# Sequence variants of a minibinder against 6-carboxy-5,6,7,8-tetrahydropterin synthase

Target sequence: MSSATNSSGYKIAVQRDFIAQHYLFGGDWGAENQLHSHHYEVELLLEGETLDQHGYLVDIVDVENALDEIVSRFRDKTLNDVPDFSGLNPSIEHFSRIVCTTLSDRIKASNVSALEVKIWENEIAWAAFRQVRR

Starting binder sequence: QSRAERIRELIEQVAARAQREGMTPSEAVDLLRELMRQNGLAKDLRPVLRAHQALLDRLDQIRREEAAR

Modelled complex:
């Protein structure tokens, strides 16, 4: 199956930001081993080849609501204590996957063929996870 | 007074208030954002983001000091 990047299509992106805390374990990571706060930025990118009868890839209000649910789940939490991270270091790699898969299950628009979640933990560093749908 | 000094003063004011009032980190950052805007200190995105992180680092430090009785 060819990747979605090889076809014409529409994209829409929505962003949110929030503060959460975490620590890393299982190695000597210096300051990352102690509980500390990050200002996270989360970008959801949705892709698809068709629009609905109103000319939209997806209902943007529903997308914003889904992202607000994500923010509510993690904002001002210690990520290590949120069930989504049970047994995992709360790296932005894991975080981007967790958020992407959650949003994929939450947003049911049939026109959407792929989702990508990108998360920054500071002004320069990001990780992303992309999930293709059929 | 330099811009950096003005920002540092705002950070200390917000951190002290957040400690007194039991603000969440999100509430504290929201307050700093608004104060920087009101004082004409929010023209460039990178200094604003650095100020937010500096406040969070300060709040984390205060929390650790309080826990280390």
């Amino acid at each position: 199956m060819s990747s979605a990047t090889n076809s014409s299509g529409y994209k829409i992106a929505v962003q949110r930001d929030f503060i959460a805390q975490h620590y890393l374990f299982g190695g000597d990571w210096g300051a990352e081993n102690q509980l500390h706060s990050h200002h996270y930025e989360v970008e959801l990118l949705l892709e698809g080849e068709t629009l609905d009868q109103h000319g939209y890839l997806v209902d943007i209000v529903d997308v914003e609501n889904a992202l607000d649910e994500i923010v509510s789940r993690f904002r001002d939490k210690t990520l290590n204590d949120v069930p989504d991270f049970s047994g995992l270091n709360p790296s932005i790699e894991h975080f981007s996957r967790i958020v992407c898969t959650t949003l994929s299950d939450r947003i049911k628009a049939s026109n959407v063929s792929a989702l990508e979640v990108k998360i920054w933990e500071n002004e320069i560093a990001w990780a992303a996870f992309r999930q293709v749908r059929r | 007074q330099s811009r950096a000094e003005r920002i540092r003063e705002l950070i200390e004011q917000v951190a002290a208030r957040a400690q007194r009032e039991g603000m969440t980190p999100s509430e504290a950052v929201d307050l700093l954002r608004e104060l920087m805007r009101q004082n004409g200190l929010a023209k460039d995105l990178r200094p604003v983001l650095r100020a937010h992180q500096a406040l969070l680092d300060r709040l984390d430090q205060i929390r650790r000091e309080e826990a280390a009785r």

The target is a bacterial 6-carboxy-5,6,7,8-tetrahydropterin synthase, and the site is a set of strands with their neighbouring loops. Helix 2 of the 69-residue binder faces target Asp17, Ile19, Arg75 and Asp76. Helix 3 runs along the target strand containing His36, Ser37 and His39, and reaches the loop carrying Glu123.

All structures here are computed, and the effect of each substitution is inferred from those predictions, with nothing measured. Each variant is built on and compared with the template, meaning the best design so far.

## Helix 3 beside the target's Glu123 loop

Leu45Arg replaces a helix 3 leucine that has no lasting contact with the target. Computed binding goes up, and this variant becomes the template. Arg45 forms a salt bridge with target Glu41, while binder Leu49 settles against target Glu123. The long, positive side chain probably reaches an acidic partner that leucine cannot use.

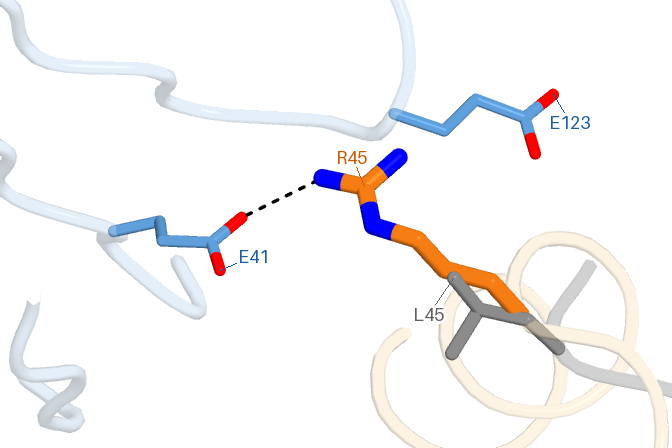
Leu45Arg, with the old side chain in gray, the new one in orange, and target Glu41 and Glu123 in blue. Here and below, any dashes link polar atoms that lie close in one sampled model; the text counts only contacts that most of the models share.

Leu49Thr changes the leucine now resting against target Glu123. The variant is predicted to bind worse and is set aside. Thr49 still touches Glu123, so the contacts alone do not explain the drop. A hydroxyl group may be costly to shield from water here.

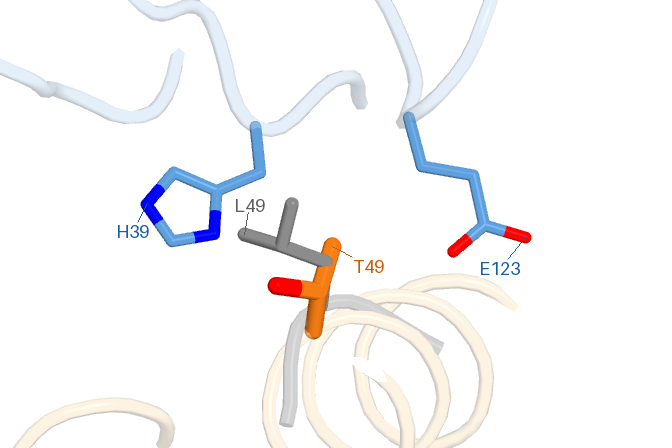
Leu49Thr, shown with target His39 and Glu123.

Leu49Asn puts an amide in place of the same leucine beside target Glu123. Predicted binding is reduced, and Leu49 stays. Asparagine also preserves the contact, which suggests that the nonpolar character of the side chain matters more than simply reaching Glu123.

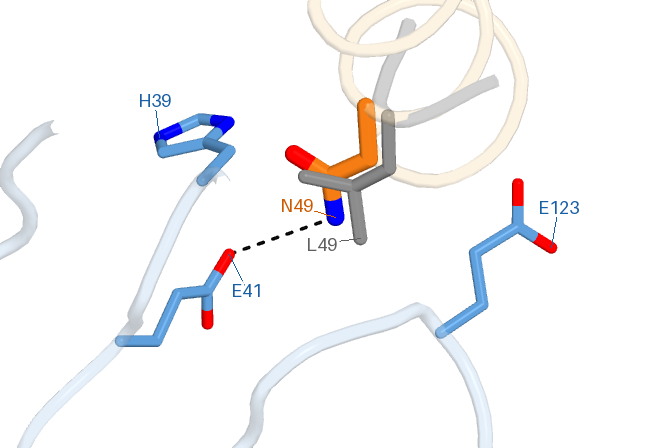
Leu49Asn near target His39, Glu41 and Glu123.

## Helix 2 and the loop before it

Thr24Arg and Arg33Met come together. In the binder's loop, Thr24 only grazes target Asp76, while Arg33 on helix 2 makes a salt bridge with target Asp17. The calculation disfavors the pair, and neither is kept. Arg24 lies against Asp76 and pairs with its charge, but also approaches the positive target Arg75, and Met33 has no regular partner. Repulsion, the lost Asp17 bridge or both could be responsible.

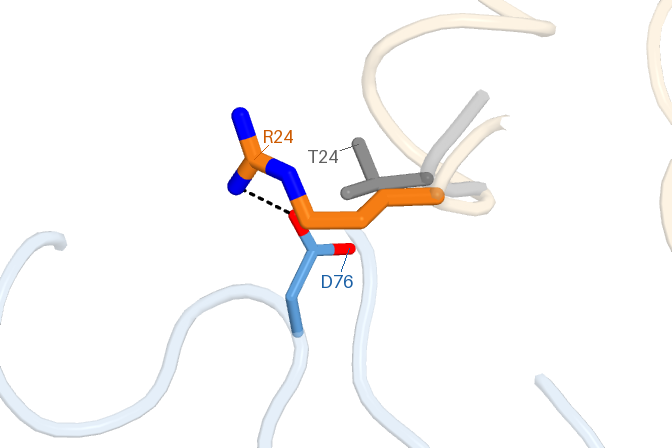
Thr24Arg beside target Asp76.

Asp30Leu replaces a helix 2 aspartate that forms a salt bridge with target Arg75. Predicted binding is essentially unchanged, so the template keeps Asp30. Leu30 makes no persistent contact with the target. The bridge seems to add little, perhaps because water satisfies both charges about as well.

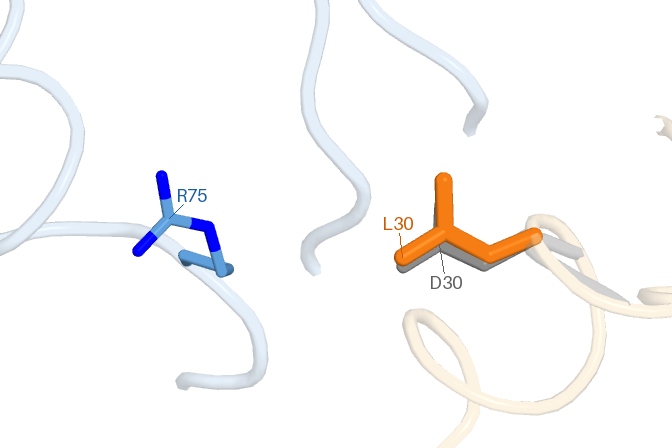
Asp30Leu beside target Arg75.

## Helix 3 along the target's histidine-rich strand

Leu56Phe enlarges a side chain nestled among target Ile19, Ser37 and His39. Computed binding falls sharply, and the variant is dropped. The prediction cannot place the binder reliably, so there are no new contacts to read. A rigid ring may be too large for the space that leucine fills.

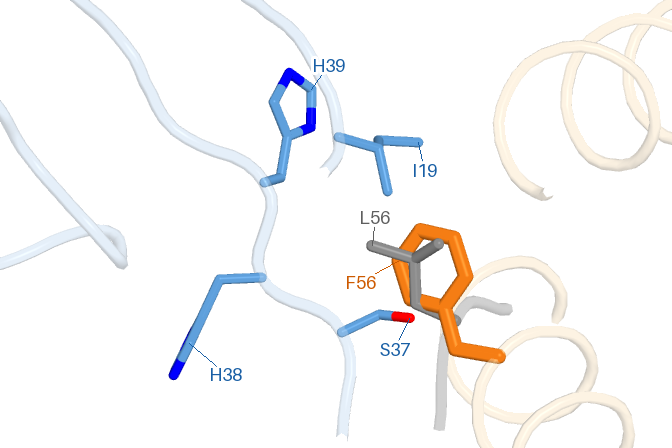
Leu56Phe, with target Ile19, Ser37, His38 and His39.

Asp60Leu changes an aspartate that lies against target His36 and Ser37, hydrogen bonding to both the backbone and the side chain of Ser37. This variant is predicted to bind worse, and Asp60 stays. Leu60 retains only the His36 contact, although binder Pro25 now meets target Ile19. The likely cost is the hydrogen bonding, which a hydrocarbon side chain cannot supply.

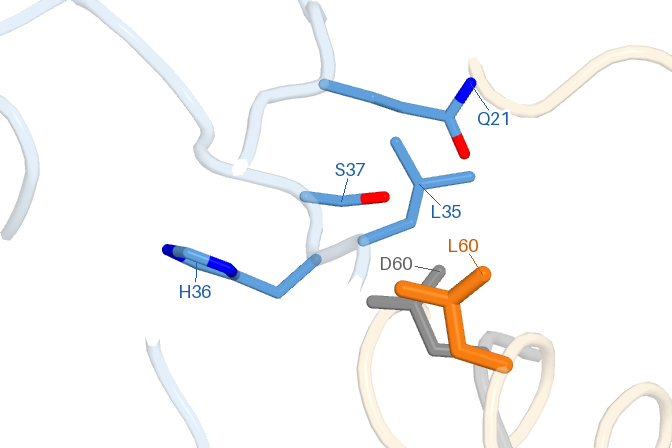
Asp60Leu among target Gln21, Leu35, His36 and Ser37.

## Helix 2 facing target Asp17 and Asp76

Arg33Tyr alters only the arginine that bridges to target Asp17. Computed binding goes down, leaving the template as it is. Tyr33 finds no stable partner, and binder Leu49 loses touch with target Glu123. As with methionine earlier, a neutral residue fails to engage Asp17, so the positive charge appears useful.

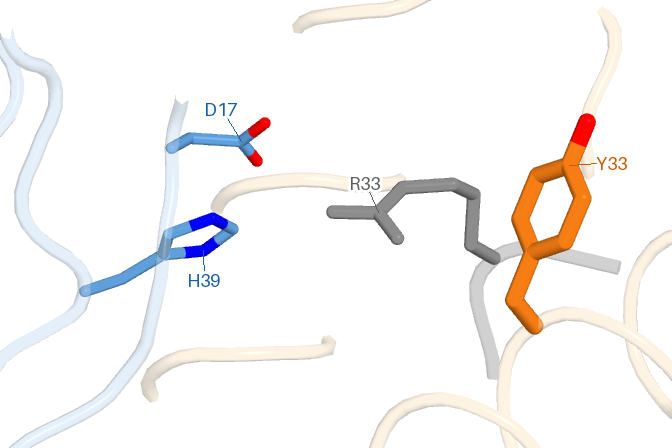
Arg33Tyr, shown with target Asp17 and His39.

Ser26Trp replaces a serine that touches target Arg75 and hydrogen bonds to it and to Asp76, with its backbone also bonded to Asp76. The substitution is disfavored by the calculation and is not kept. Trp26 preserves the backbone bond and spreads over target Asp17, Phe18, Ile19 and Arg75. The added surface apparently does not repay the loss of serine's side-chain hydrogen bonds.

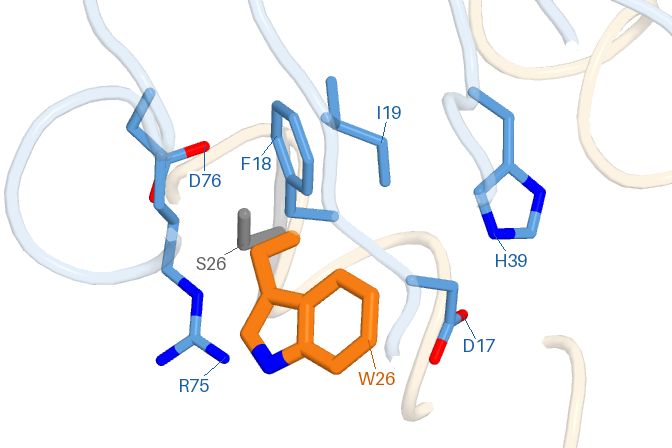
Ser26Trp among target Asp17, Phe18, Ile19, His39, Arg75 and Asp76.

Ser26Val exchanges the same serine, with its bonds to target Arg75 and Asp76, for a small branched residue. Predicted binding is greatly reduced, and Ser26 stays. The binder's placement becomes too uncertain to interpret. Loss of the hydroxyl is a plausible cause, possibly compounded by crowding near the backbone.

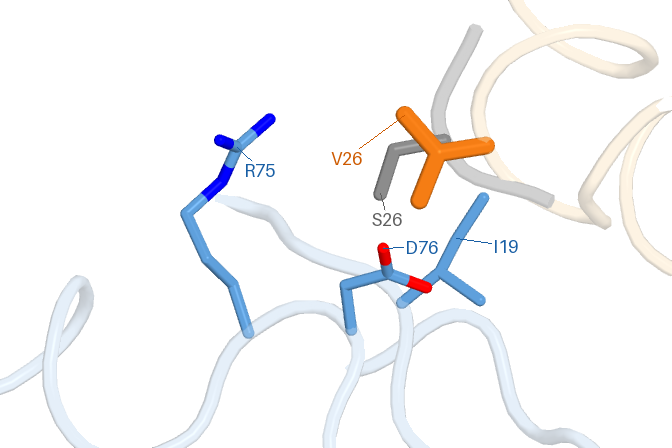
Ser26Val near target Ile19, Arg75 and Asp76.

## Both helices, near target His39 and Asp76

Leu32Ala and His52Phe are made together. Leu32 on helix 2 has no sustained contact with the target, whereas His52 on helix 3 leans on target His39 and hydrogen bonds to it. Computed binding goes up by a large margin, and both substitutions enter the template.

Phe52 rests against His39 without the hydrogen bond, and Ala32 stays out of contact. Binder Leu49 gains a contact with target Glu41, and binder Gln53 bonds to the His39 backbone. The phenyl ring may suit His39 better, or the smaller alanine may let the helices settle differently, but this variant cannot separate the two effects.

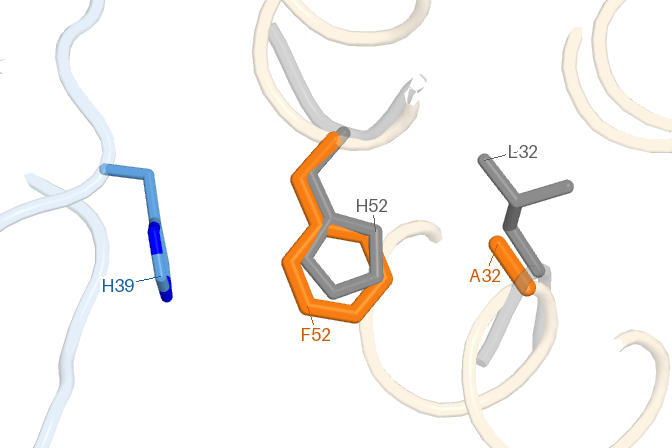
His52Phe and Leu32Ala, shown with target His39.

Ser26His changes a serine that, in this template, bonds to target Asp76 through both side chain and backbone. The variant is predicted to bind worse and is discarded. His26 touches target Arg75 but holds Asp76 only through the backbone. Polarity alone seems insufficient, probably because the ring cannot put a donor where serine puts its hydroxyl.

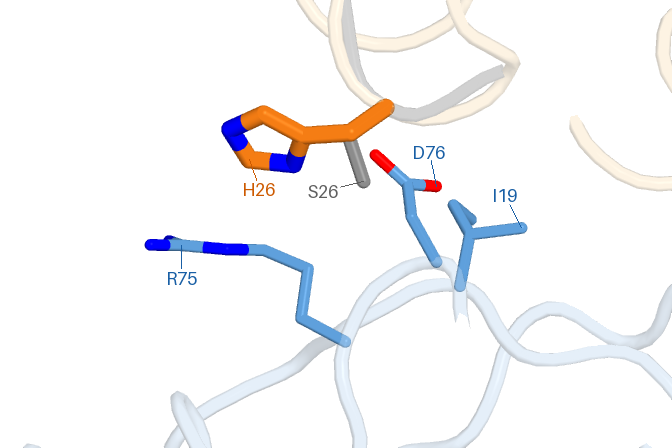
Ser26His beside target Ile19, Arg75 and Asp76.

## Helix 3 between target His39, Glu41 and Glu123

Arg45Ala shortens the arginine that pairs with target Glu41. Computed binding declines, so Arg45 remains. Ala45 makes no consistent contact with the target, which supports the idea that arginine contributes through its salt bridge.

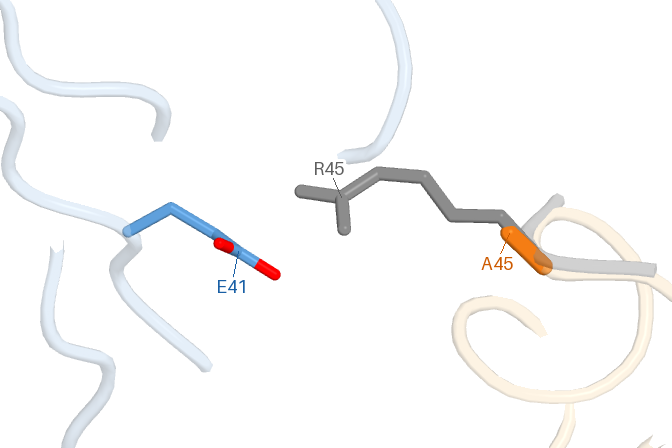
Arg45Ala beside target Glu41.

Gln53Arg replaces a glutamine that hydrogen bonds to the target backbone at Ser37 and His39. Predicted binding stays about level, and the template keeps Gln53. Arg53 gives up those bonds and merely brushes target Asn122 and Glu123. Either the bonds contribute little, or a positive charge near Glu123 offsets their loss.

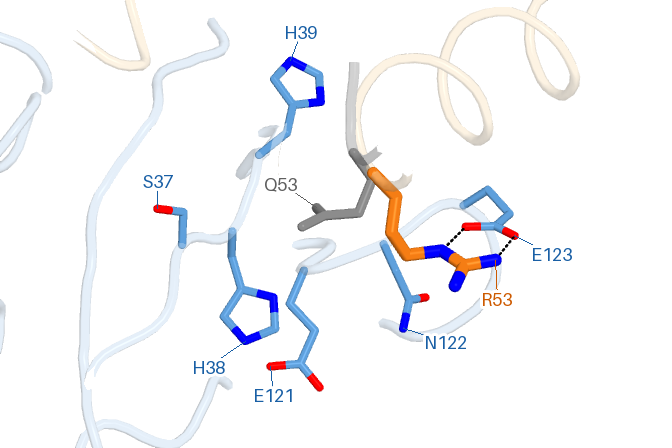
Gln53Arg, with target Ser37, His38, His39, Glu121, Asn122 and Glu123.

Leu49Val shortens the leucine lying against target Glu41 and Glu123. Predicted binding is improved, and Val49 joins the template. Valine sits against target His39 and Glu123, and binder Arg45 adds a hydrogen bond to the Glu123 backbone. A compact nonpolar group may let the helix fit more closely. The similarly shaped threonine is disfavored, which points to polarity as its problem, although that comparison uses an earlier template.

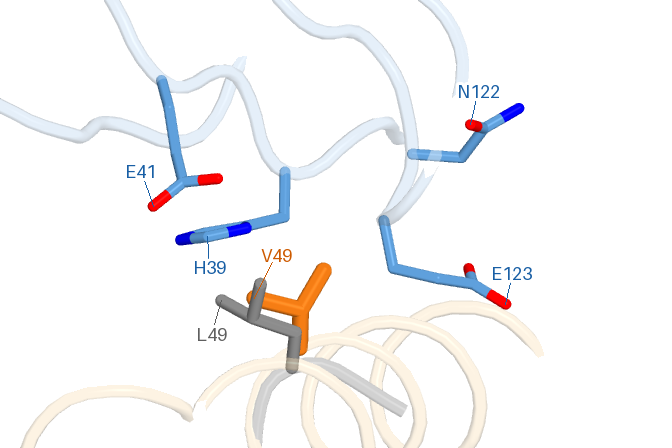
Leu49Val among target His39, Glu41, Asn122 and Glu123.

Arg45Lys and Leu56Ile are combined. Arg45 engages target Glu41 and the Glu123 backbone, while Leu56 fits against target Ile19, Ser37, His38 and His39. The pair is disfavored by the calculation, and neither is carried forward.

Lys45 keeps the salt bridge but loses the backbone bond, and Ile56 has the same neighbours as leucine. Binder Gln53 loses its bond to the target His39 backbone, as does binder Arg64 with target Gln34. Meanwhile, binder Thr24 touches and bonds to target Asp76, and binder Ser26 bonds to the target Ile19 backbone. The binder may be shifting at the expense of helix 3, though neither substitution can be singled out.

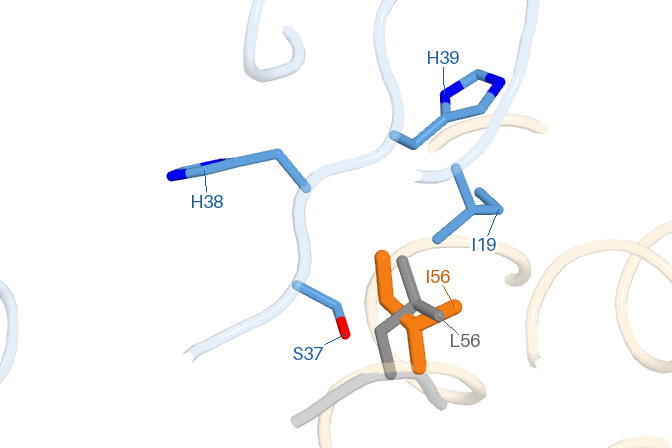
Leu56Ile near target Ile19, Ser37, His38 and His39.

## Contacts with target Asp76 and Glu41

Ser26Val is now made in the current template, where the serine's side chain and backbone both bond to target Asp76. Computed binding goes down, and Ser26 is retained. This time the binder can be placed, with Val26 against target Ile19 and Asp76 but hydrogen bonded to neither. Binder Arg45 also loses its bond to the target Glu123 backbone. Nonpolar contact again seems a poor exchange for the hydroxyl.

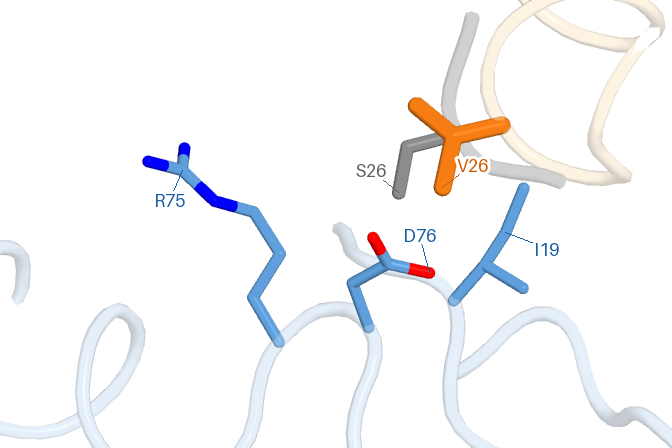
Ser26Val, shown with target Ile19, Arg75 and Asp76.

Arg45Leu restores the starting residue in place of the arginine that holds target Glu41 and the Glu123 backbone. The reversion is predicted to bind worse and is not adopted. Leu45 has no settled target contact, and binder Arg46 no longer rests against Glu123. Losing arginine's charge pairing and hydrogen bond is the likely reason.

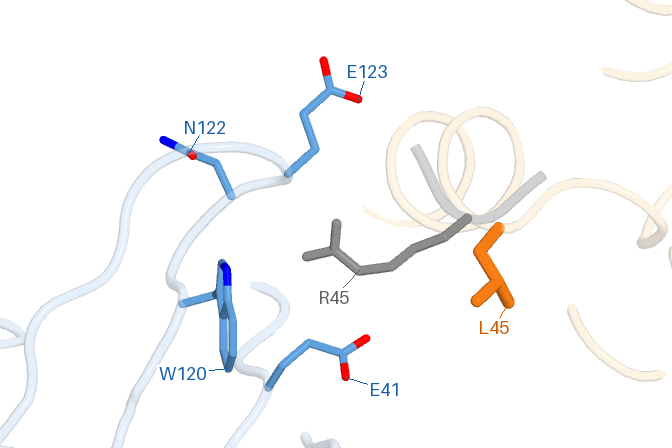
Arg45Leu among target Glu41, Trp120, Asn122 and Glu123.

## The whole interface

The best design overall carries Leu32Ala, Leu45Arg, Leu49Val and His52Phe. It is predicted to bind far better than the starting design, and its interface is modelled with confidence.

Final binder sequence: QSRAERIRELIEQVAARAQREGMTPSEAVDLARELMRQNGLAKDRRPVVRAFQALLDRLDQIRREEAAR

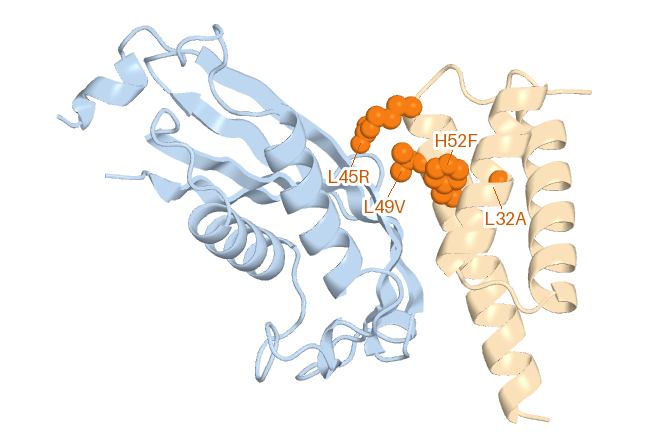
The final complex, with the target in pale blue, the binder in pale orange, and side chains that differ from the start as orange spheres.

On binder helix 3, the predictions favor a nonpolar middle flanked by charged residues. Position 45 does best with arginine, which reaches target Glu41 and the Glu123 backbone, and position 60 with an aspartate that hydrogen bonds to target Ser37. Between them, the calculation prefers compact valine at 49 and leucine at 56, both against target His39. Phenylalanine at 52 is favored in combination with alanine at 32.

On helix 2, the predictions favor a small hydroxyl-bearing serine at 26 for target Asp76 and a positive arginine at 33 for target Asp17. Binder positions 30 and 53 each tolerate the one replacement tried. Binder Val29, Arg46, Arg50 and Arg64 also contact the target, but their importance is untested.

The predictions argue against polar residues at 49, an aromatic ring at 56, neutral residues at 33 or 45, and larger side chains at 26. At both 26 and 60, they favor keeping well-placed hydrogen bonds over adding hydrophobic surface.